Side-chain replacements in a minibinder against a fungal MYND domain protein

The target was a putative MYND domain protein from fungi, or possibly one domain of it.

Target sequence: MSDSNPDETHKCQSCKKAESKSVPLRNCFRCKSAIYCSRDCQKANWKTHKKACASNAQANTGSNNQSASDTNATQSTKALEVDDFLKPFYRLHAKTWLHDHTEEETYKLLIDTYRLRLDDVYTFSGDIHEDSIYGGANDDGRAGFRRFLKSVERKPHLLPTWWTPAKAEECIRYGTNSANWSYLGYAVEKHDVVEHYANNLMRIQLRIFGDQVLGTRPSGQKRASMMRIANGR

Starting binder sequence: MRRRDEKLEKEIEKFLKNFAKHYDTADPDERKEELRDHMRELRELARRGGIDEEIRILIEVVIDILEDLLEDIEEDERRRRR

Computed backbone of the complex, before any changes:
Amino acid sequence: MSDSNPDETHKCQSCKKAESKSVPLRNCFRCKSAIYCSRDCQKANWKTHKKACASNAQANTGSNNQSASDTNATQSTKALEVDDFLKPFYRLHAKTWLHDHTEEETYKLLIDTYRLRLDDVYTFSGDIHEDSIYGGANDDGRAGFRRFLKSVERKPHLLPTWWTPAKAEECIRYGTNSANWSYLGYAVEKHDVVEHYANNLMRIQLRIFGDQVLGTRPSGQKRASMMRIANGR
Amino acid sequence: MRRRDEKLEKEIEKFLKNFAKHYDTADPDERKEELRDHMRELRELARRGGIDEEIRILIEVVIDILEDLLEDIEEDERRRRR
Repeated sequence: MSDSNPDETHKCQSCKKAESKSVPLRNCFRCKSAIYCSRDCQKANWKTHKKACASNAQANTGSNNQSASDTNATQSTKALEVDDFLKPFYRLHAKTWLHDHTEEETYKLLIDTYRLRLDDVYTFSGDIHEDSIYGGANDDGRAGFRRFLKSVERKPHLLPTWWTPAKAEECIRYGTNSANWSYLGYAVEKHDVVEHYANNLMRIQLRIFGDQVLGTRPSGQKRASMMRIANGR
Repeated sequence: MRRRDEKLEKEIEKFLKNFAKHYDTADPDERKEELRDHMRELRELARRGGIDEEIRILIEVVIDILEDLLEDIEEDERRRRR
């Protein structure tokens, strides 16, 4: 009985319930140190845990000090130059936003669009899909992301021409690899996106694309510009 | 692109750069009012005839950006009240 780890140390970090056969516990996939009884508790504790979790891996950078060492002012000011600043938004208007990226970059953009959308929808409307991590899904939210990808596939011209069912499965595999920053098992919010992409308007790109896929803002309202542009009228 | 359209593009760029520069130092109510005023002006301009289609698209893109910035300020206020 000196192997007391599971019974004495396994409590949900959020609600403090002890592990039992009716209350199984799960590790945070990113750091393995935090333990939760549900995805709701993981989500609720994420803001508190995010600092400890991030200090281990510098999740915003993927490689602890590399983005900090690349803080050249020339690089950071391109987000405000008109040509580079507005170019992604012209591509969103033209429905070519995903077309000029590598396969890996496309996967990241799709996953991060979906992840930010989950957080925005929960925040603004309380809407939760049971097949997402917000609904307590056991598969890191893989099934919910598949449903999102089918919605993207139903929209004409949003996906690049190389997209196939095999590439959709590659995208899902990318999003279930916890070594990637764009991991479906971790919730993300607008500030995390700004930090990771080093782009104050990146969250807006992801949101506009999500609205193009789903037809509404997370609040359920239509964008004023979308009433003319996205509806094709 | 016509010379008037180049001037308009630069005015929009200047606005966005100045807004980003002052974002943290301005009163939230003042920031919201400024965003709403600029969106109203841009919507009016987009309704006028005689502007190039590229500039009309730019205006609509900028309105999308301003709407999301406004919503972010409003969400931050709601979170602070909780």

All structures and binding effects described here were predicted by computation, and none was measured.

The first mutant combined E67H and E71Q in the binder's third helix, and it was predicted to bind the target worse than the starting design. Both glutamates had formed salt bridges with the target's R217. Afterward, H67 only grazed target R217 and A224, while Q71 hydrogen-bonded to R217 and rested against target F124. Removing negative charge from around the arginine was the likely cost, although the effects of the individual replacements could not be separated. The starting design remained the current lead.

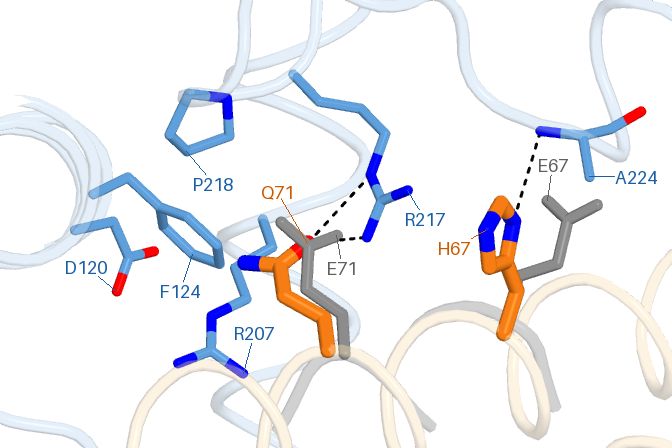
E67H and E71Q, with the old binder laid onto the new pose, old side chains in gray, new ones in orange, and target residues including F124, R217 and A224 in blue. In every panel, a dashed line is a polar contact in that particular model; the description keeps to bonds found in a majority of the models.

I called the pairing of E54P and L58G, earlier in the same helix, a predicted loser for binding. Binder L58 had packed against the target's L86 and Y90, whereas E54 had made no lasting contact. In the mutant, P54 and G58 merely brushed Y90, though binder I12 now reached L86. The loss of leucine's nonpolar surface probably hurt, and proline and glycine both tend to destabilize helices, so either replacement could have contributed. Neither was kept.

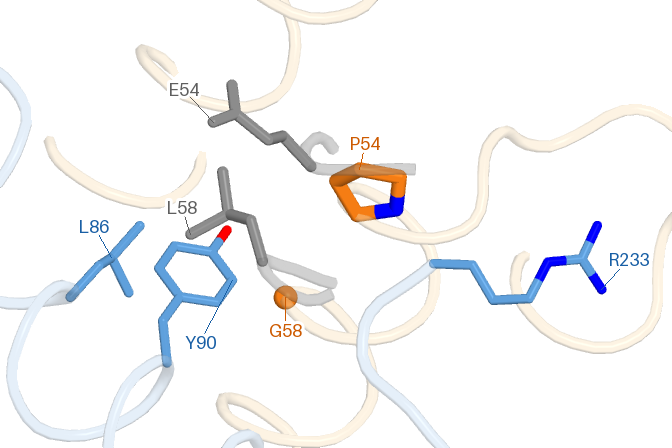
E54P and L58G beside target residues L86, Y90 and R233.

Summed up in a word, the predicted binding of A20L, in the binder's first helix, was better. The small alanine had scarcely reached the target's L80, but leucine settled against target F85 and L201. Along the third helix, binder E60 gained a hydrogen bond to target H93, binder V61 met target Y90, and binder D64 gained a backbone hydrogen bond with target R223, while binder D68 lost its salt bridge to target R217. I inferred that the longer side chain covered a hydrophobic patch beyond alanine's reach. This mutant became the current lead.

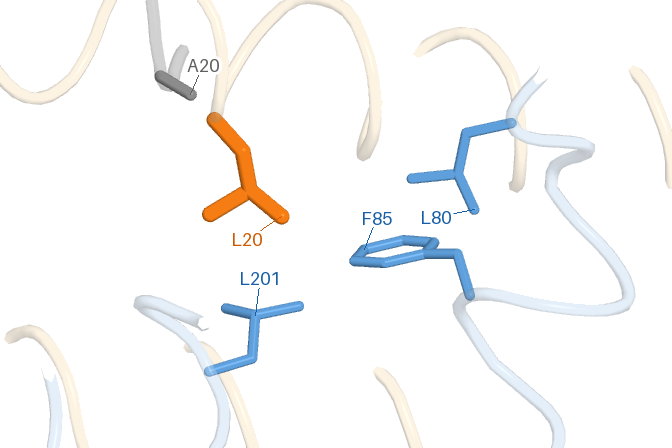
A20L with target residues L80, F85 and L201.

The call for R79K, near the end of the third helix, was that predicted binding stayed flat. Arginine had formed a salt bridge with target D119 and had both packed against and hydrogen-bonded to target T123. Lysine kept the salt bridge and the packing, gave up the hydrogen bond, and added a salt bridge to target E189. It looked like an even trade, with either positive side chain suiting these acidic neighbors. The current lead retained R79.

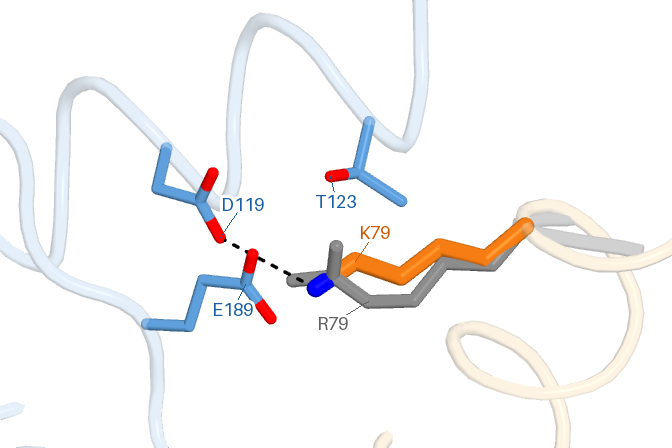
R79K near target D119, T123 and E189, with the old binder overlaid on the new pose.

Mutant R78I, modelled against the target, showed a gain in predicted affinity. Arginine at this third-helix position had lain against target F124 and hydrogen-bonded to its backbone. Isoleucine could not make that bond, but it packed against both T123 and F124 of the target. Binder R82 also came to rest on T123 and hydrogen-bonded to the backbone of target Y122. A compact, branched, nonpolar side chain seemed to fit this surface better than a long, charged one. R78I joined A20L in the current lead.

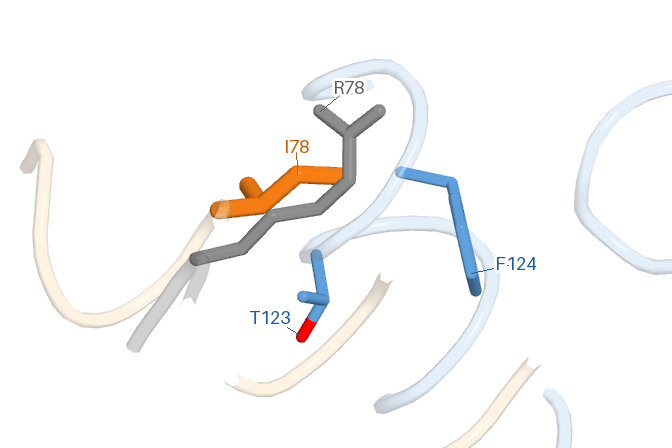
R78I next to target residues T123 and F124.

For the R47N mutant, changed in the binder's second helix, computed binding was about the same as for the current lead. Neither arginine nor asparagine held a consistent contact with the target. The pose shifted, separating binder L20 from target L201 and binder I65 from target I204, with no evident net cost. The result was consistent with a position lying outside the interface, and the replacement was not carried forward.

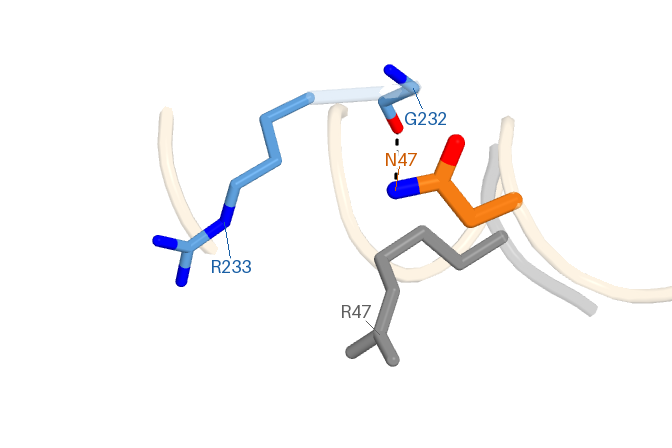
R47N shown with target residues G232 and R233.

I rated E74D, in the third helix, neutral for predicted binding. Glutamate had only skimmed the target's F124, and in a shifted pose the shorter aspartate packed against it. Meanwhile, binder R82 lost its hydrogen bond to the backbone of target Y122. A small acidic group offers an aromatic ring little nonpolar surface, which may be why the closer contact brought no benefit. The current lead kept E74.

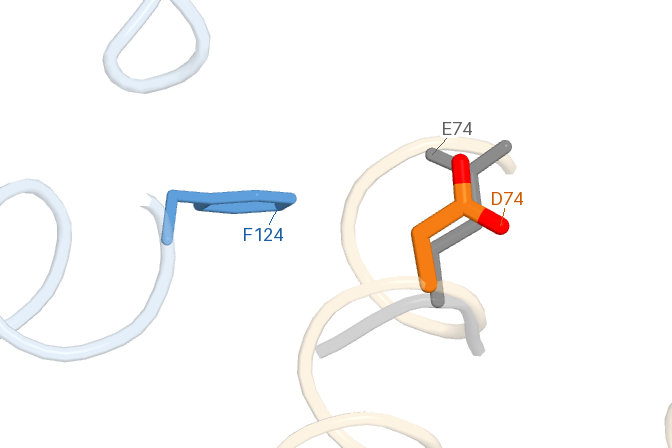
E74D alongside the target's F124.

In a word, the prediction for E67D together with E75I, both in the third helix, was better. Binder E67 had been hydrogen-bonding to the backbone of target A224, whereas D67 formed salt bridges with target R217 and R223. Binder E75 had occupied a mixed environment on the target: it packed against T123 and F124 and paired with K190 and R207, but also sat close to the negative charges of D119 and D120. Isoleucine gave up those salt bridges, removed the like-charge encounter, and packed against D120, T123 and F124.

The pose also moved. Binder E71 gained a hydrogen bond to the backbone of target S219, and binder R79 a salt bridge to target E189. Binder L20, I65 and D68 lost their respective interactions with target L201, I204 and R223. Better charge pairing at position 67 and relief of repulsion at position 75 were both plausible explanations, but neither replacement was tried alone. Both entered the current lead, alongside A20L and R78I.

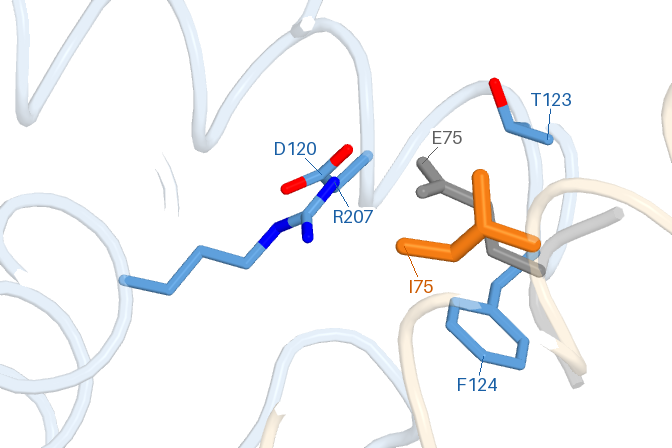
E75I among target D120, T123, F124 and R207, with the old binder superimposed on the new pose.

For I65V, in the middle of the third helix, the call on computed binding was flat. Isoleucine had packed against target F89. Valine, though smaller by a carbon, kept that contact and also met target I204. In the first helix, binder E13 gained packing with target L86, and binder L20 with target L201. These additions brought no clear predicted advantage, suggesting that either branched hydrophobic residue served here. I65 stayed in the current lead.

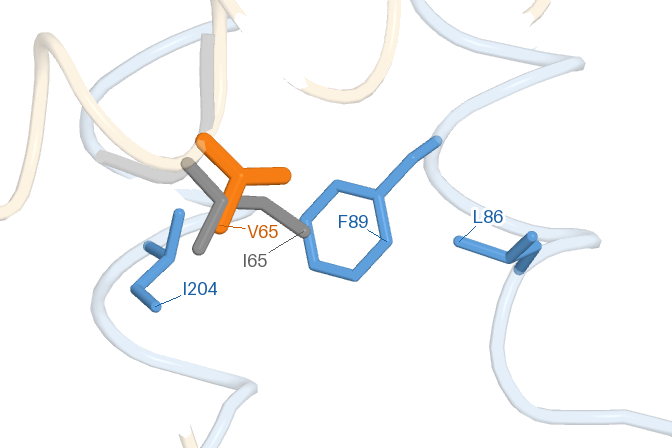
I65V with target residues L86, F89 and I204.

The mutant carrying L16R in the first helix and Y23F in a loop showed a loss in modelled affinity for the target. Binder L16 had rested on target F85, while arginine made only glancing contact with target V82. Binder Y23 had lacked a stable partner, and F23 packed against target N200. As the pose shifted, binder I12, F15 and F19 picked up target V82, F85 and L201, respectively, but binder E13, L20 and L69 came away from target V82, F85 and I204. Putting a charge against a hydrophobic patch was a likely cause, though a contribution from Y23F could not be excluded. Both replacements were dropped.

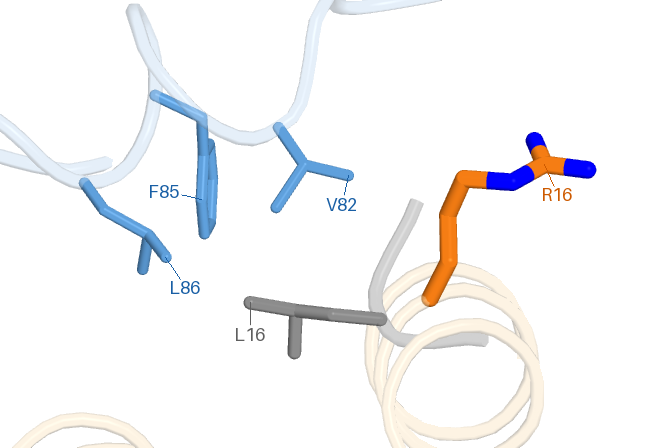
L16R near target residues V82, F85 and L86.

With D72Y, in the third helix, the interface was predicted to be weaker. Aspartate had formed salt bridges with a basic cluster on the target, made up of K190, R203 and R207. Tyrosine hydrogen-bonded to K190 and lay against K190 and R207, but had no charge to offer them. The pose shifted, binder E71 and E74 left target F124, and binder R79 lost its salt bridge to target E189, although binder L20 regained target L201. The cluster appeared to prefer a small anion to a bulky neutral ring, and D72 was retained.

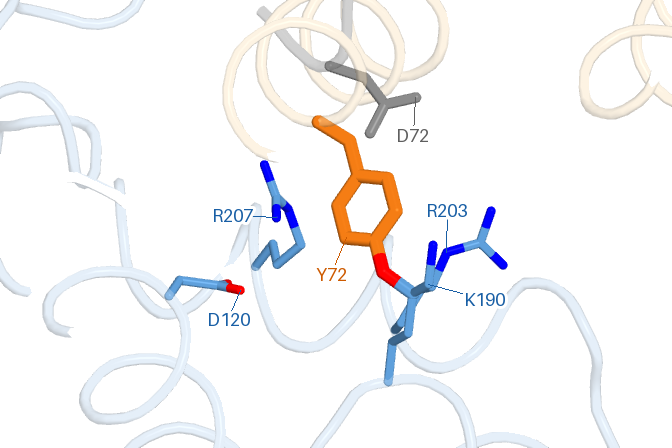
D72Y among target residues D120, K190, R203 and R207.

I judged D64Q, also in the third helix, neutral for expected binding. Aspartate had engaged target R223 through a salt bridge and a backbone hydrogen bond. Glutamine instead packed against target I208 and M226. Elsewhere, binder E60 met target I229, and binder D68 came near the like charge of target D211. The new packing may have roughly offset the poorer electrostatics. The current lead was unchanged.

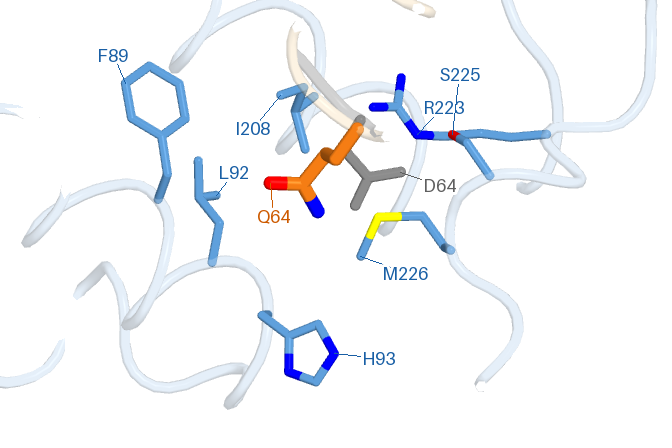
D64Q with nearby target residues, including I208, R223 and M226.

My one-word summary of predicted binding for L16F, in the first helix, was worse. Leucine had packed against target F85, and phenylalanine touched both F85 and the neighboring L86, so the contacts did not explain the decline. The rigid ring may have fitted less comfortably. Together with the earlier mutant containing L16R, this suggested a preference for a medium-sized aliphatic side chain. L16 was kept.

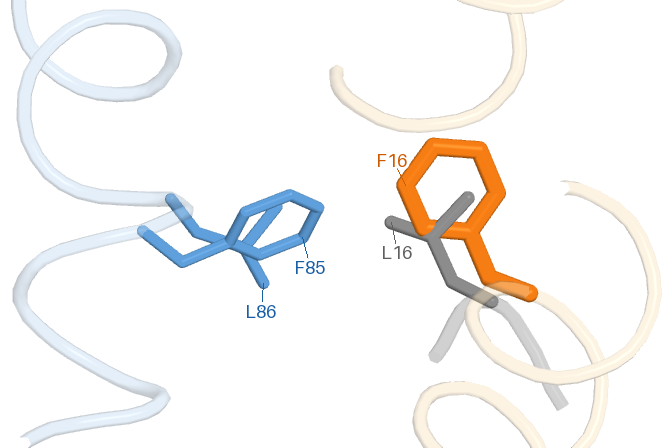
L16F beside the target's F85 and L86.

The call for E13D, in the same helix, was that modelled binding went down. Glutamate had packed against target V82 despite lying near the negative charge of target D83. Aspartate made no persistent contact with the target, and farther away binder E71 lost its hydrogen bond to the backbone of target S219. Because the replacement preserved the charge, the shorter reach or aspartate's weaker preference for helices seemed the likelier cause. The current lead retained E13.

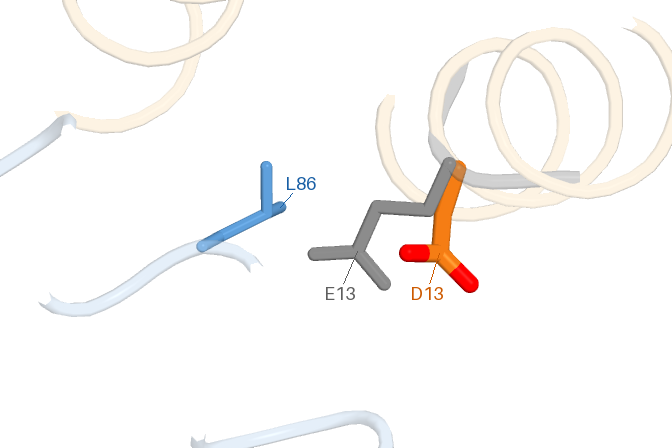
E13D and target L86, with the old binder laid onto the new pose.

Mutant E74K, evaluated against the target, gave essentially no change in predicted affinity. Glutamate and lysine both packed against target F124 from this third-helix position, with lysine also approaching the positive charge of target R217. Binder L20 regained target L201, while binder D68 drew close to the similarly charged target D211. Since neither shortening this side chain nor reversing its charge had mattered much, position 74 appeared tolerant. The replacement was not adopted.

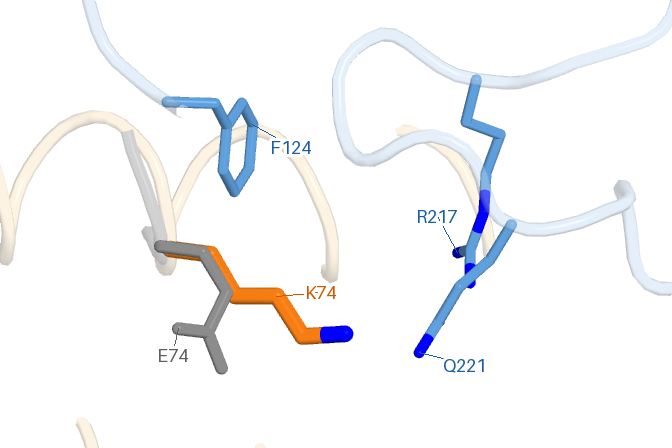
E74K with target residues F124, R217 and Q221.

The best design overall carried A20L, E67D, E75I and R78I. It was predicted to bind far better than the starting design, and its interface was modelled with confidence.

Final binder sequence: MRRRDEKLEKEIEKFLKNFLKHYDTADPDERKEELRDHMRELRELARRGGIDEEIRILIEVVIDILDDLLEDIEIDEIRRRR

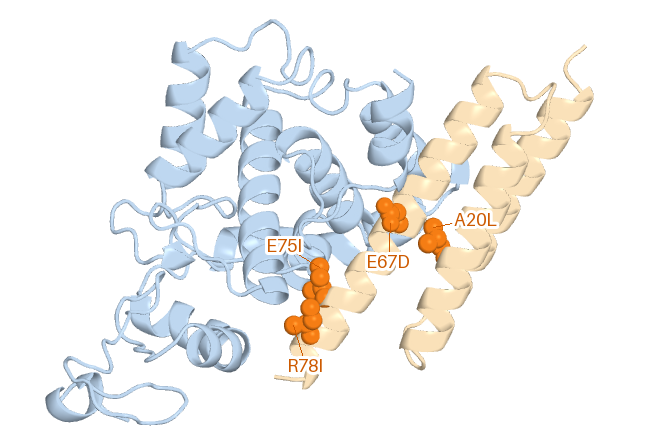
The whole final complex, with the target in pale blue, the binder in pale orange, and side chains that differ from the start as orange spheres.

Taken together, the predictions favored a binder whose third helix ran across alternating nonpolar and charged patches, supported by its first helix. In the first helix, they favored leucines at positions 16 and 20 against target F85, and a glutamate at 13 long enough to reach target V82. In the third, the aliphatic I57, L58, V61, I65 and L69 covered the target's F89, Y90, H93 and I204, with valine also acceptable at 65. Toward the end of that helix, target T123 and F124 were best served by isoleucine at binder position 78 and, in a gain shared with E67D, at 75.

The favored charges complemented those of the target. Binder D67 and E71 paired with target R217, and D67 also with target R223. Binder D72 engaged the target's K190, R203 and R207, flanked by binder D68 and D76, while arginine or lysine at binder position 79 suited target D119 and E189. Binder positions 47, 64 and 74 tolerated the replacements tried. The predictions argued against neutralizing positions 67 and 71 together, exchanging the acid at 72 for an aromatic ring, shortening the side chain at 13, or placing phenylalanine at 16. On the less certain evidence of paired replacements, they also disfavored arginine at 16 and helix-breaking residues at 54 and 58.